# Antibody replacements at a histidine kinase interface

The target is a histidine kinase from Methylobacterium, possibly a single domain: MSVSDILNRACQSEGEEPAIVRLGHHAIELWRAAEEIGDPSLLAALRPLVEHIGRALARDVADEACMDDTLH

The starting antibody Fv, numbered sequentially along each chain: VH: QVQLVQSGAEVKKPGASVKVSCKASGYTFTVSSMHWVRQAPGQGLEWMGYIGLDGGATSYHQNFKDRVTMTRDTSISTAYMELSRLRSDDTAVYYCARENLFPSAGDDKFIWGQGTTVTVSS VL: DIVMSQSPSSLSASVGDRVTITCKSSQSLDSYFDGNSDLAWYQQKPGKSPKLLIYWGSTLQSGVPDRFSGSGSGTDFTLTISSLQPEDFATYYCQQYYLLWTFGQGTKLEIK

Co-folded model of the target and the binder:
């Protein structure tokens, strides 16, 4: 199971989504907003943060992700 | 596995346009962007631009910005690159490449299509 | 654009040799938050698309033999092949993805 798979799955119940997964979703939305602004320097400034969150997710993904059958 | 499958080879005359497609299969979504890179015969890799996660935001290299259009159709998981006003020095293999900001086992940092040969000749 | 300069442009080596290829960027590629860098290495064989070897400066791509390694930080990066094999004949490229994308000009590795 990949980080992208986990981030695209709906963890719908309040309090069931691990904090690191919630942070991943926010990082994606931050990146999307920056892309709409269209400033490459802004994306370069954001990239280290977004990538750091991604590495943290990759370390924890097997043990901290939502259950496959929880809210599908 | 995520795979990128590109449209077939094209032969064009100078002044024409070409539109190359790149269809993603497997899991492809929201944490990734699609880049386009070309390689002229015997030459290195040249970045052309990219289209962002799902909004249609694009960023083009200055060498192509007046001639290139990158789009996508999310309903069929397909990205497109169109290059207009073709010249003989546009003869190259054109690659799509997906950048994943959140790589992990089974979902690589960069995944490349097989390439599309475009030949521009009189 | 961030300029990427590779050296050497080509080299010849024998099976079993240790090979190093260097790549320099016109500005730092380092992450503020950890020791990783937005730098990748690719192998490309004639008629094939580029194959990812290393990303984040030193992270080995799954399925790539561990004789390949990446090192360096800031503006100076090295790809090392610890014991060259016949299948390693190829052209190698570095790529920065810190600010958009730029590739080095390539290093052609020929096996004697």
């Amino acid at each position: 199971m990949s980080v992208s798979d986990i981030l695209n799955r709906a963890c719908q119940s309040e309090g069931e989504e691990p904090a690191i997964v919630r942070l991943g979703h926010h990082a994606i939305e931050l990146w999307r907003a920056a892309e709409e602004i269209g400033d490459p320097s802004l994306l370069a400034a954001l990239r280290p943060l977004v990538e750091h969150i991604g590495r943290a997710l990759a370390r924890d993904v097997a043990d901290e992700a939502c259950m496959d059958d929880t809210l599908h | 596995q995520v795979q990128l499958v590109q449209s077939g080879a094209e032969v064009k005359k100078p002044g024409a346009s070409v539109k190359v497609s790149c269809k993603a299969s497997g899991y492809t979504f929201t944490v990734s962007s699609m880049h386009w890179v070309r390689q002229a015969p015997g030459q290195g890799l040249e970045w052309m631009g990219y289209i962002g996660l799902d909004g249609g935001a694009t960023s083009y290299h200055q060498n192509f910005k007046d001639r290139v259009t990158m789009t996508r159709d999310t309903s069929i998981s397909t990205a497109y690159m169109e290059l207009s006003r073709l010249r003989s020095d546009d003869t190259a293999v054109y690659y799509c490449a997906r950048e994943n900001l959140f790589p992990s086992a089974g979902d690589d940092k960069f995944i490349w299509g097989q390439g599309t040969t475009v030949t521009v000749s009189s | 654009d961030i300029v990427m300069s590779q050296s050497p442009s080509s080299l010849s080596a024998s099976v079993g040799d240790r090979v190093t290829i260097t790549c320099k960027s016109s500005q730092s590629l380092d992450s503020y938050f950890d020791g990783n860098s937005d730098l990748a290495w690719y192998q490309q064989k004639p008629g094939k698309s580029p194959k990812l070897l290393i990303y984040w400066g030193s992270t080995l791509q799954s399925g790539v033999p561990d004789r390949f390694s990446g090192s360096g930080s800031g503006t100076d990066f090295t790809l090392t092949i610890s014991s060259l094999q016949p299948e390693d004949f190829a052209t190698y490229y570095c790529q920065q993805y810190y600010l958009l994308w730029t590739f080095g000009q390539g290093t052609k590795l020929e096996i004697k």

All structures and effects on binding here are computed predictions, not measurements.

## The heavy chain's third loop and its neighbours

The first candidate changes heavy alanine 57 to serine, phenylalanine 102 to glutamate and lysine 109 to asparagine. Heavy Ala57 rests on target Glu35, heavy Lys109 pairs with target Glu51, and heavy Phe102 sits among target Val3, Leu7, Ile28, Val50, Gly54 and Leu57. Which way does predicted binding move?

Sharply downward, so the starting design remains the baseline. No reliable pose emerges. A charge in that hydrophobic pocket is a plausible cause, though the three effects cannot be separated.

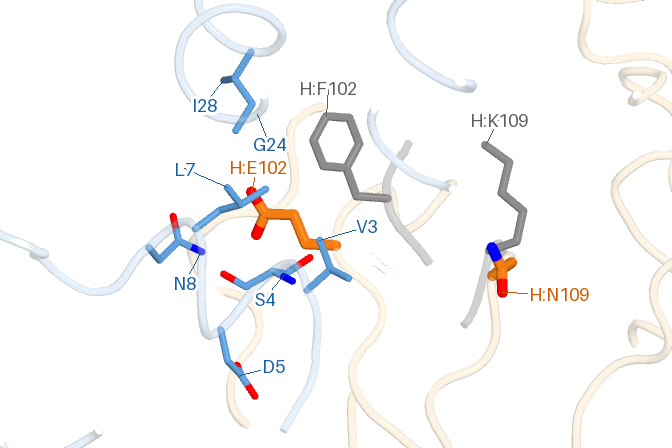
Heavy phenylalanine 102 to glutamate and lysine 109 to asparagine are overlaid on the earlier pose, with old side chains gray, new ones orange and target residues, including Val3, Leu7 and Ile28, blue. Throughout, dashed lines are the polar contacts of just the one model drawn; the text goes by what most predictions agree on, which may be fewer bonds.

Is the antibody predicted to bind better or worse after changing heavy phenylalanine 102 to threonine, light phenylalanine 33 to leucine and light leucine 100 to tyrosine? Heavy Phe102 occupies the pocket, light Phe33 covers target Pro48, Leu49 and His52, and light Leu100 grazes target Pro40.

Worse, the prediction says. The pose changes: light Leu33 meets target Trp31, Arg47 and Val50, while the other new residues find no lasting partner. Threonine may be too small and polar to anchor the loop.

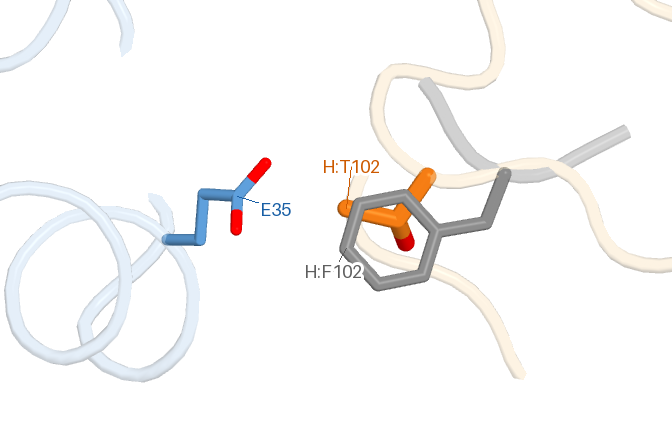
Heavy phenylalanine 102 to threonine appears with target Glu35, the old binder overlaid on the new pose.

Heavy Pro103 just brushes target Val3 and Ala58. Is changing heavy proline 103 to phenylalanine better, worse or a tie?

Better, as modelled, and this becomes the baseline. Heavy Phe103 only grazes target Val3, so its own contacts do not explain the gain. Perhaps removing proline lets the loop resettle: heavy Ser104 releases target Val3, while light Asp38 gains a salt bridge to target Arg47.

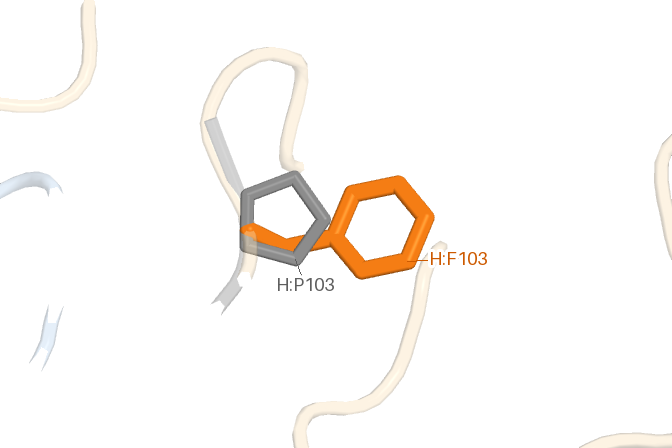
Heavy proline 103 to phenylalanine is shown, with no target residue near enough to draw.

## The light chain's third loop and its surroundings

Heavy Asp107 skims target Ser2, light Phe33 lies against target Pro48 and His52, and light Leu99 meets target Pro40 and Ser41. Does changing heavy aspartate 107 to glutamine, light phenylalanine 33 to leucine and light leucine 99 to lysine make modelled binding less effective?

No, it is predicted to be about equally effective, and the baseline stays. Heavy Gln107 has no stable contact, light Leu33 keeps both partners, and light Lys99 adds a hydrogen bond to target Ser41. Lysine's long stem apparently preserves leucine's packing.

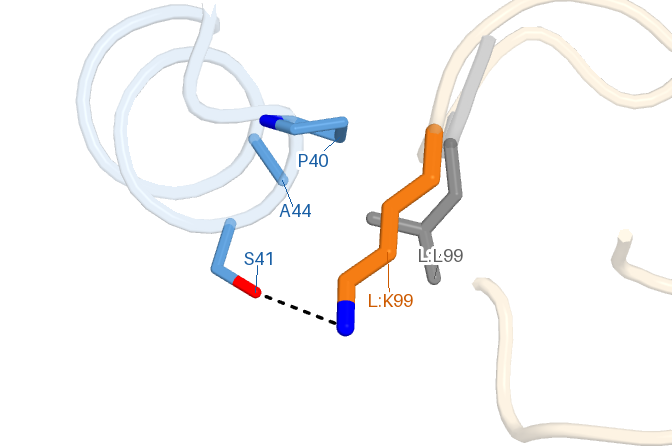
Light leucine 99 to lysine is shown with target Pro40, Ser41 and Ala44.

Light Tyr98 leans on target Ala44. In which direction does changing light tyrosine 98 to isoleucine push computed binding?

Downward, so tyrosine stays. Light Ile98 makes a backbone hydrogen bond to target Arg47 but leaves target Ala44, and light Trp56 loses its hold on target Glu51. The ring may help seat the light chain.

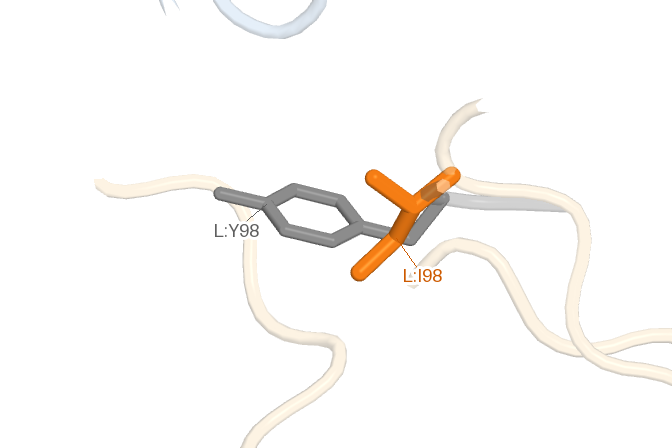
Light tyrosine 98 to isoleucine is shown without nearby target residues, the old binder overlaid on the new pose.

## Around the heavy chain's first and second loops

Would predicted binding be better or worse after changing heavy threonine 30 to glutamate, serine 33 to histidine and phenylalanine 102 to leucine? Heavy Thr30 has no regular partner, heavy Ser33 brushes target Trp31 and Glu35, and heavy Phe102 occupies the pocket.

Worse, in the model. Heavy Glu30 and His33 form hydrogen bonds to target Ser2 and Glu35 respectively, but heavy Leu102 misses target Leu7 and Ala27. New polar contacts apparently cannot offset a less completely filled pocket.

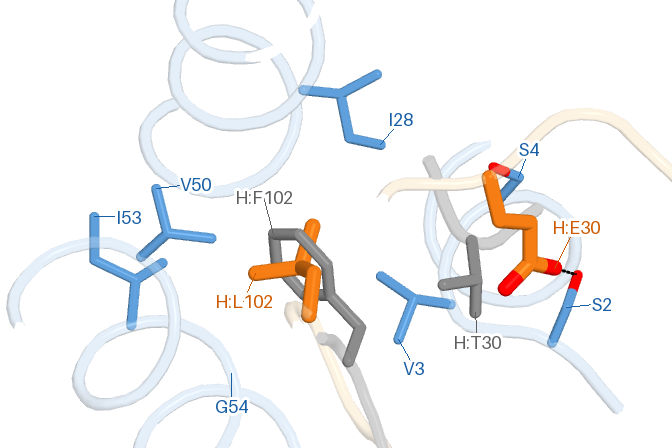
Heavy phenylalanine 102 to leucine and threonine 30 to glutamate appear with target residues including Ser2, Ile28 and Val50.

Heavy Ala57 sits against target Glu35. Which describes heavy alanine 57 to proline: better, worse or a tie?

A predicted tie, so alanine stays. Proline also reaches target Glu36, but the light chain loses contacts with target His52 and Arg55, possibly cancelling any benefit.

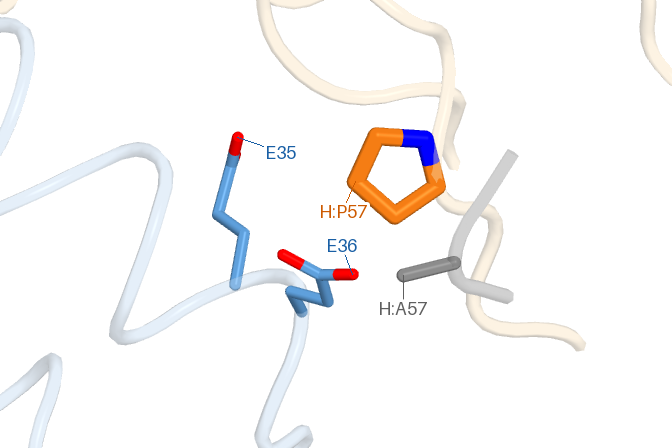
Heavy alanine 57 to proline is shown beside target Glu35 and Glu36.

Neither heavy Phe29 nor heavy Gly55 touches the target consistently. Where does changing heavy phenylalanine 29 to asparagine and glycine 55 to serine push predicted binding?

Upward, and both replacements join the baseline. Heavy Ser55 forms a hydrogen bond to target Glu35 as the backbone of heavy Leu53 loses one. Heavy Asn29 merely grazes target Ser4, but the backbone of heavy Thr28 now bonds to it. Either the new hydroxyl or a resettled first loop could be responsible.

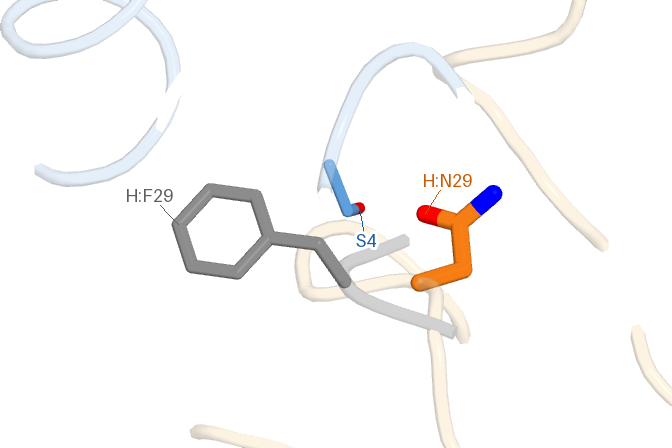
Heavy phenylalanine 29 to asparagine appears with target Ser4, the old binder overlaid on the new pose.

## The light chain's aromatic contacts

Light Phe33 covers target Pro48, Leu49 and His52, while light Tyr97 holds target Arg47 through packing and a backbone hydrogen bond. Does changing light phenylalanine 33 to histidine and tyrosine 97 to histidine render the modelled antibody less effective?

Yes, weaker binding is expected. Light His33 retains only target Leu49, light His97 hardly reaches target Arg47, and light Asp38 loses its salt bridge. Smaller, more polar rings probably cover this helix less well.

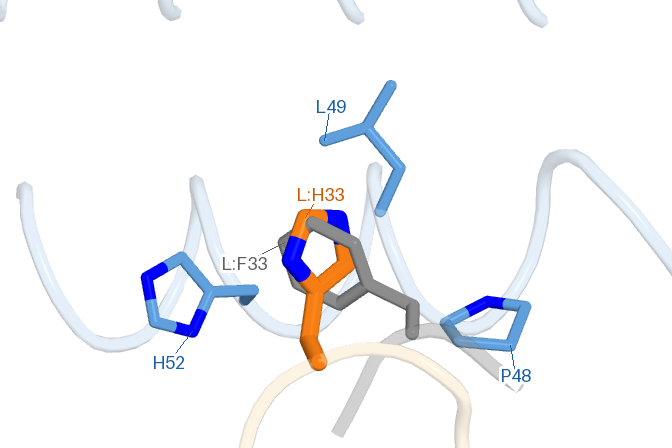
Light phenylalanine 33 to histidine is shown with target Pro48, Leu49 and His52.

Would computed binding be better or worse after changing only light phenylalanine 33 to leucine, where the ring covers target Pro48, Leu49 and His52?

Neither: predicted binding is similar, and the baseline stands. Leucine keeps target Pro48 and Leu49 but gives up His52, suggesting that hydrophobic cover matters more here than a ring.

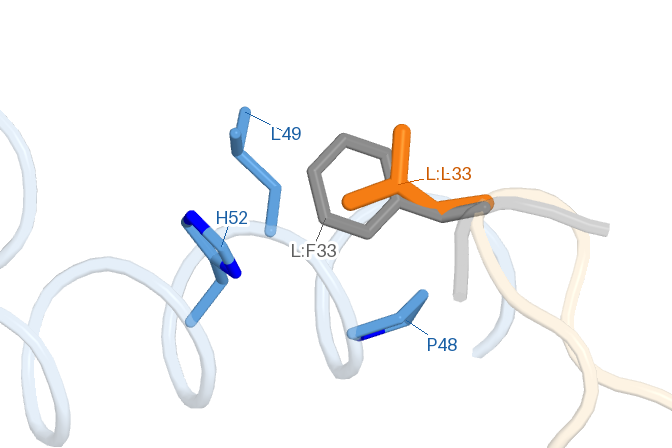
Light phenylalanine 33 to leucine appears with target Pro48, Leu49 and His52.

## The pocket and the interface rim

Heavy Asp54 forms a salt bridge with target Arg32. Is heavy aspartate 54 to glutamine better, worse or a tie?

A computed tie, and it is not kept. Glutamine scarcely reaches target Arg32, while heavy Asn29 gains a hydrogen bond to target Asn8. The bridge seems dispensable, or its loss is offset.

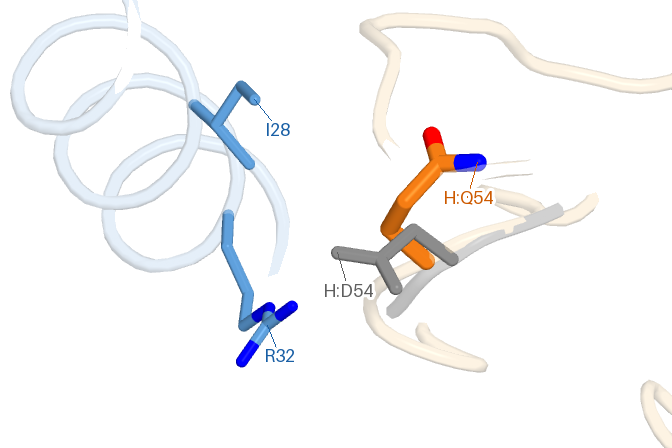
Heavy aspartate 54 to glutamine is shown with target Ile28 and Arg32.

Heavy Phe102 sits in the pocket, and light Leu99 rests on target Pro40. Does changing heavy phenylalanine 102 to asparagine and light leucine 99 to aspartate make modelled binding less effective?

Yes, far less, according to the prediction. Heavy Asn102 retains only target Val3, light Asp99 just skims target Pro40, and heavy Leu101 leaves target Val50. Both replacements offer short polar groups to nonpolar surfaces, so both may contribute.

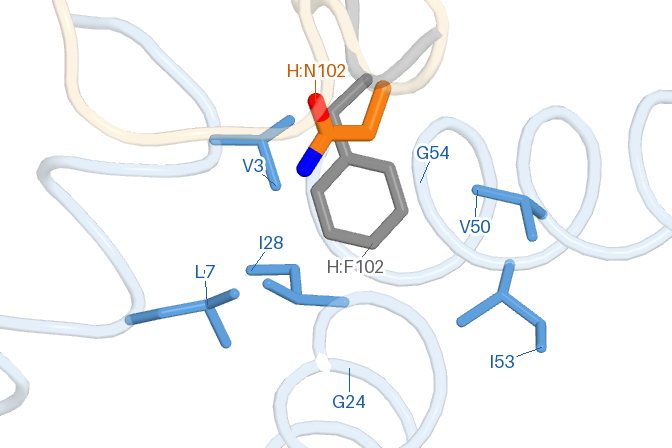
Heavy phenylalanine 102 to asparagine appears among target residues including Val3, Leu7, Ile28 and Val50.

Heavy Ser104 lightly touches target Met1, Val3 and Ala58, and light Ser31 meets target Pro48. Which way does changing heavy serine 104 to arginine and light serine 31 to alanine move predicted binding?

It stays about level, and the baseline is unchanged. Light Ala31 keeps its contact, and heavy Arg104 bonds to the backbone of target Met1. A bond to a probably mobile chain end may be worth little.

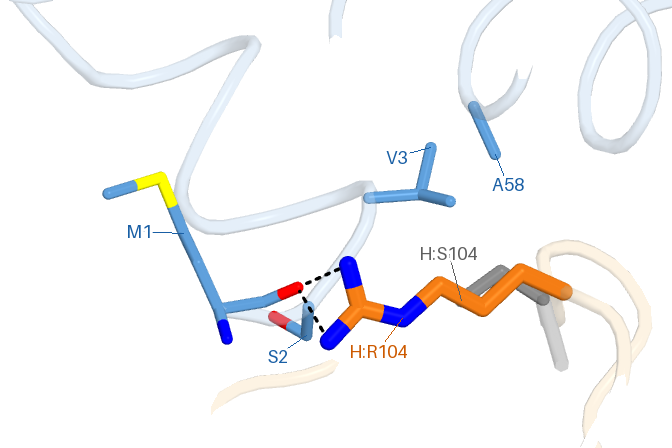
Heavy serine 104 to arginine is shown with target Met1, Ser2, Val3 and Ala58.

Is the antibody expected to bind better or worse after changing heavy asparagine 29 to alanine, aspartate 54 to histidine and phenylalanine 102 to tryptophan? The old residues respectively graze target Ser4, pair with target Arg32 and occupy the pocket.

Better, in the prediction, making this candidate the baseline. Heavy Trp102 keeps the pocket contacts, adds target Gly24 and donates a hydrogen bond to the backbone of target Val50. Heavy His54 lies against target Arg32, and heavy Ala29 has no lasting partner. Fuller pocket packing is a likely reason, though tryptophan is not tested alone.

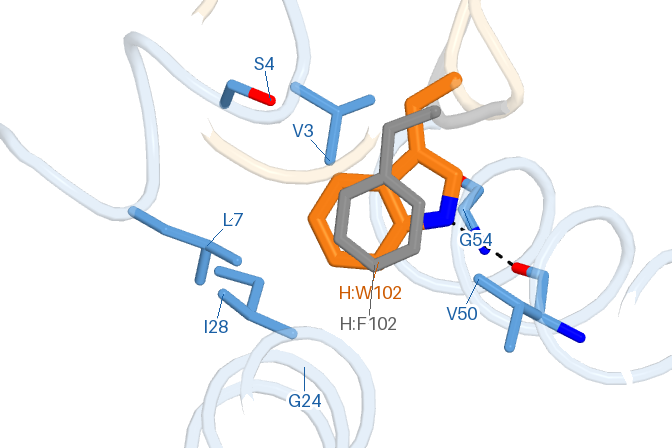
Heavy phenylalanine 102 to tryptophan appears among target residues including Leu7, Gly24, Ile28 and Val50.

Heavy Trp102 now fills the pocket, while light Tyr98 touches target Ala44 and bonds through its backbone to target Arg47. Is changing heavy tryptophan 102 to serine and light tyrosine 98 to phenylalanine better, worse or a tie?

Far worse, as computed. Light Phe98 preserves both contacts, but heavy Ser102 reaches only target Val3 and the pose shifts. The emptied pocket is the likelier cause.

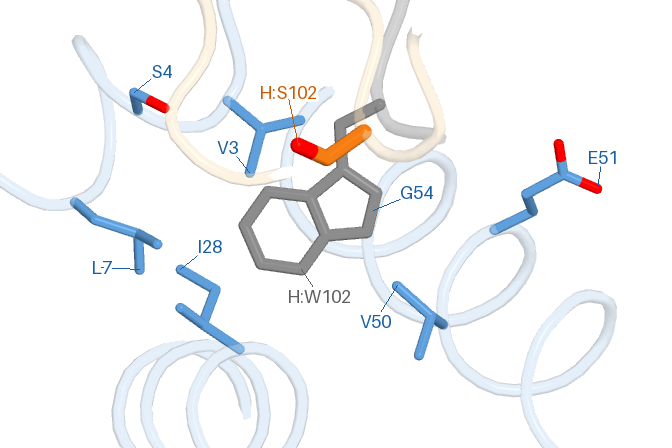
Heavy tryptophan 102 to serine appears among target residues including Val3, Leu7, Ile28 and Val50.

## The whole interface

The best design carries heavy Ala29, His54, Ser55, Trp102 and Phe103 with an unchanged light chain, and is predicted to bind far better than the start: VH: QVQLVQSGAEVKKPGASVKVSCKASGYTATVSSMHWVRQAPGQGLEWMGYIGLHSGATSYHQNFKDRVTMTRDTSISTAYMELSRLRSDDTAVYYCARENLWFSAGDDKFIWGQGTTVTVSS VL: DIVMSQSPSSLSASVGDRVTITCKSSQSLDSYFDGNSDLAWYQQKPGKSPKLLIYWGSTLQSGVPDRFSGSGSGTDFTLTISSLQPEDFATYYCQQYYLLWTFGQGTKLEIK

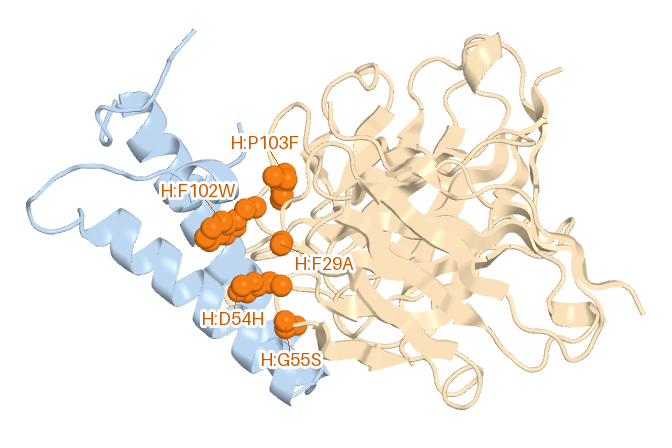
The final complex shows the target in pale blue, the binder in pale orange and side chains that differ from the start as orange spheres.

The predictions favor a large aromatic residue at heavy 102, filling the pocket around target Val3, Leu7, Ile28 and Val50. Every candidate with a smaller or charged residue there fares worse, although each includes other replacements. They also favor phenylalanine over proline at heavy 103 and, less certainly, a small hydrogen bond donor at heavy 55 facing target Glu35.

On the light chain, the predictions favor tyrosine over isoleucine at 98, hydrophobic cover at 33 and a side chain at 99 that packs against target Pro40. They disfavor histidines at light 33 and 97 together. The best model also matches charges, with heavy Glu99 and light Asp38 at target Arg47, and heavy Lys109 at target Glu51. Extra rim contacts from heavy 57, heavy 104 or light 99 bring no clear predicted gain, so avoid trading pocket packing for them.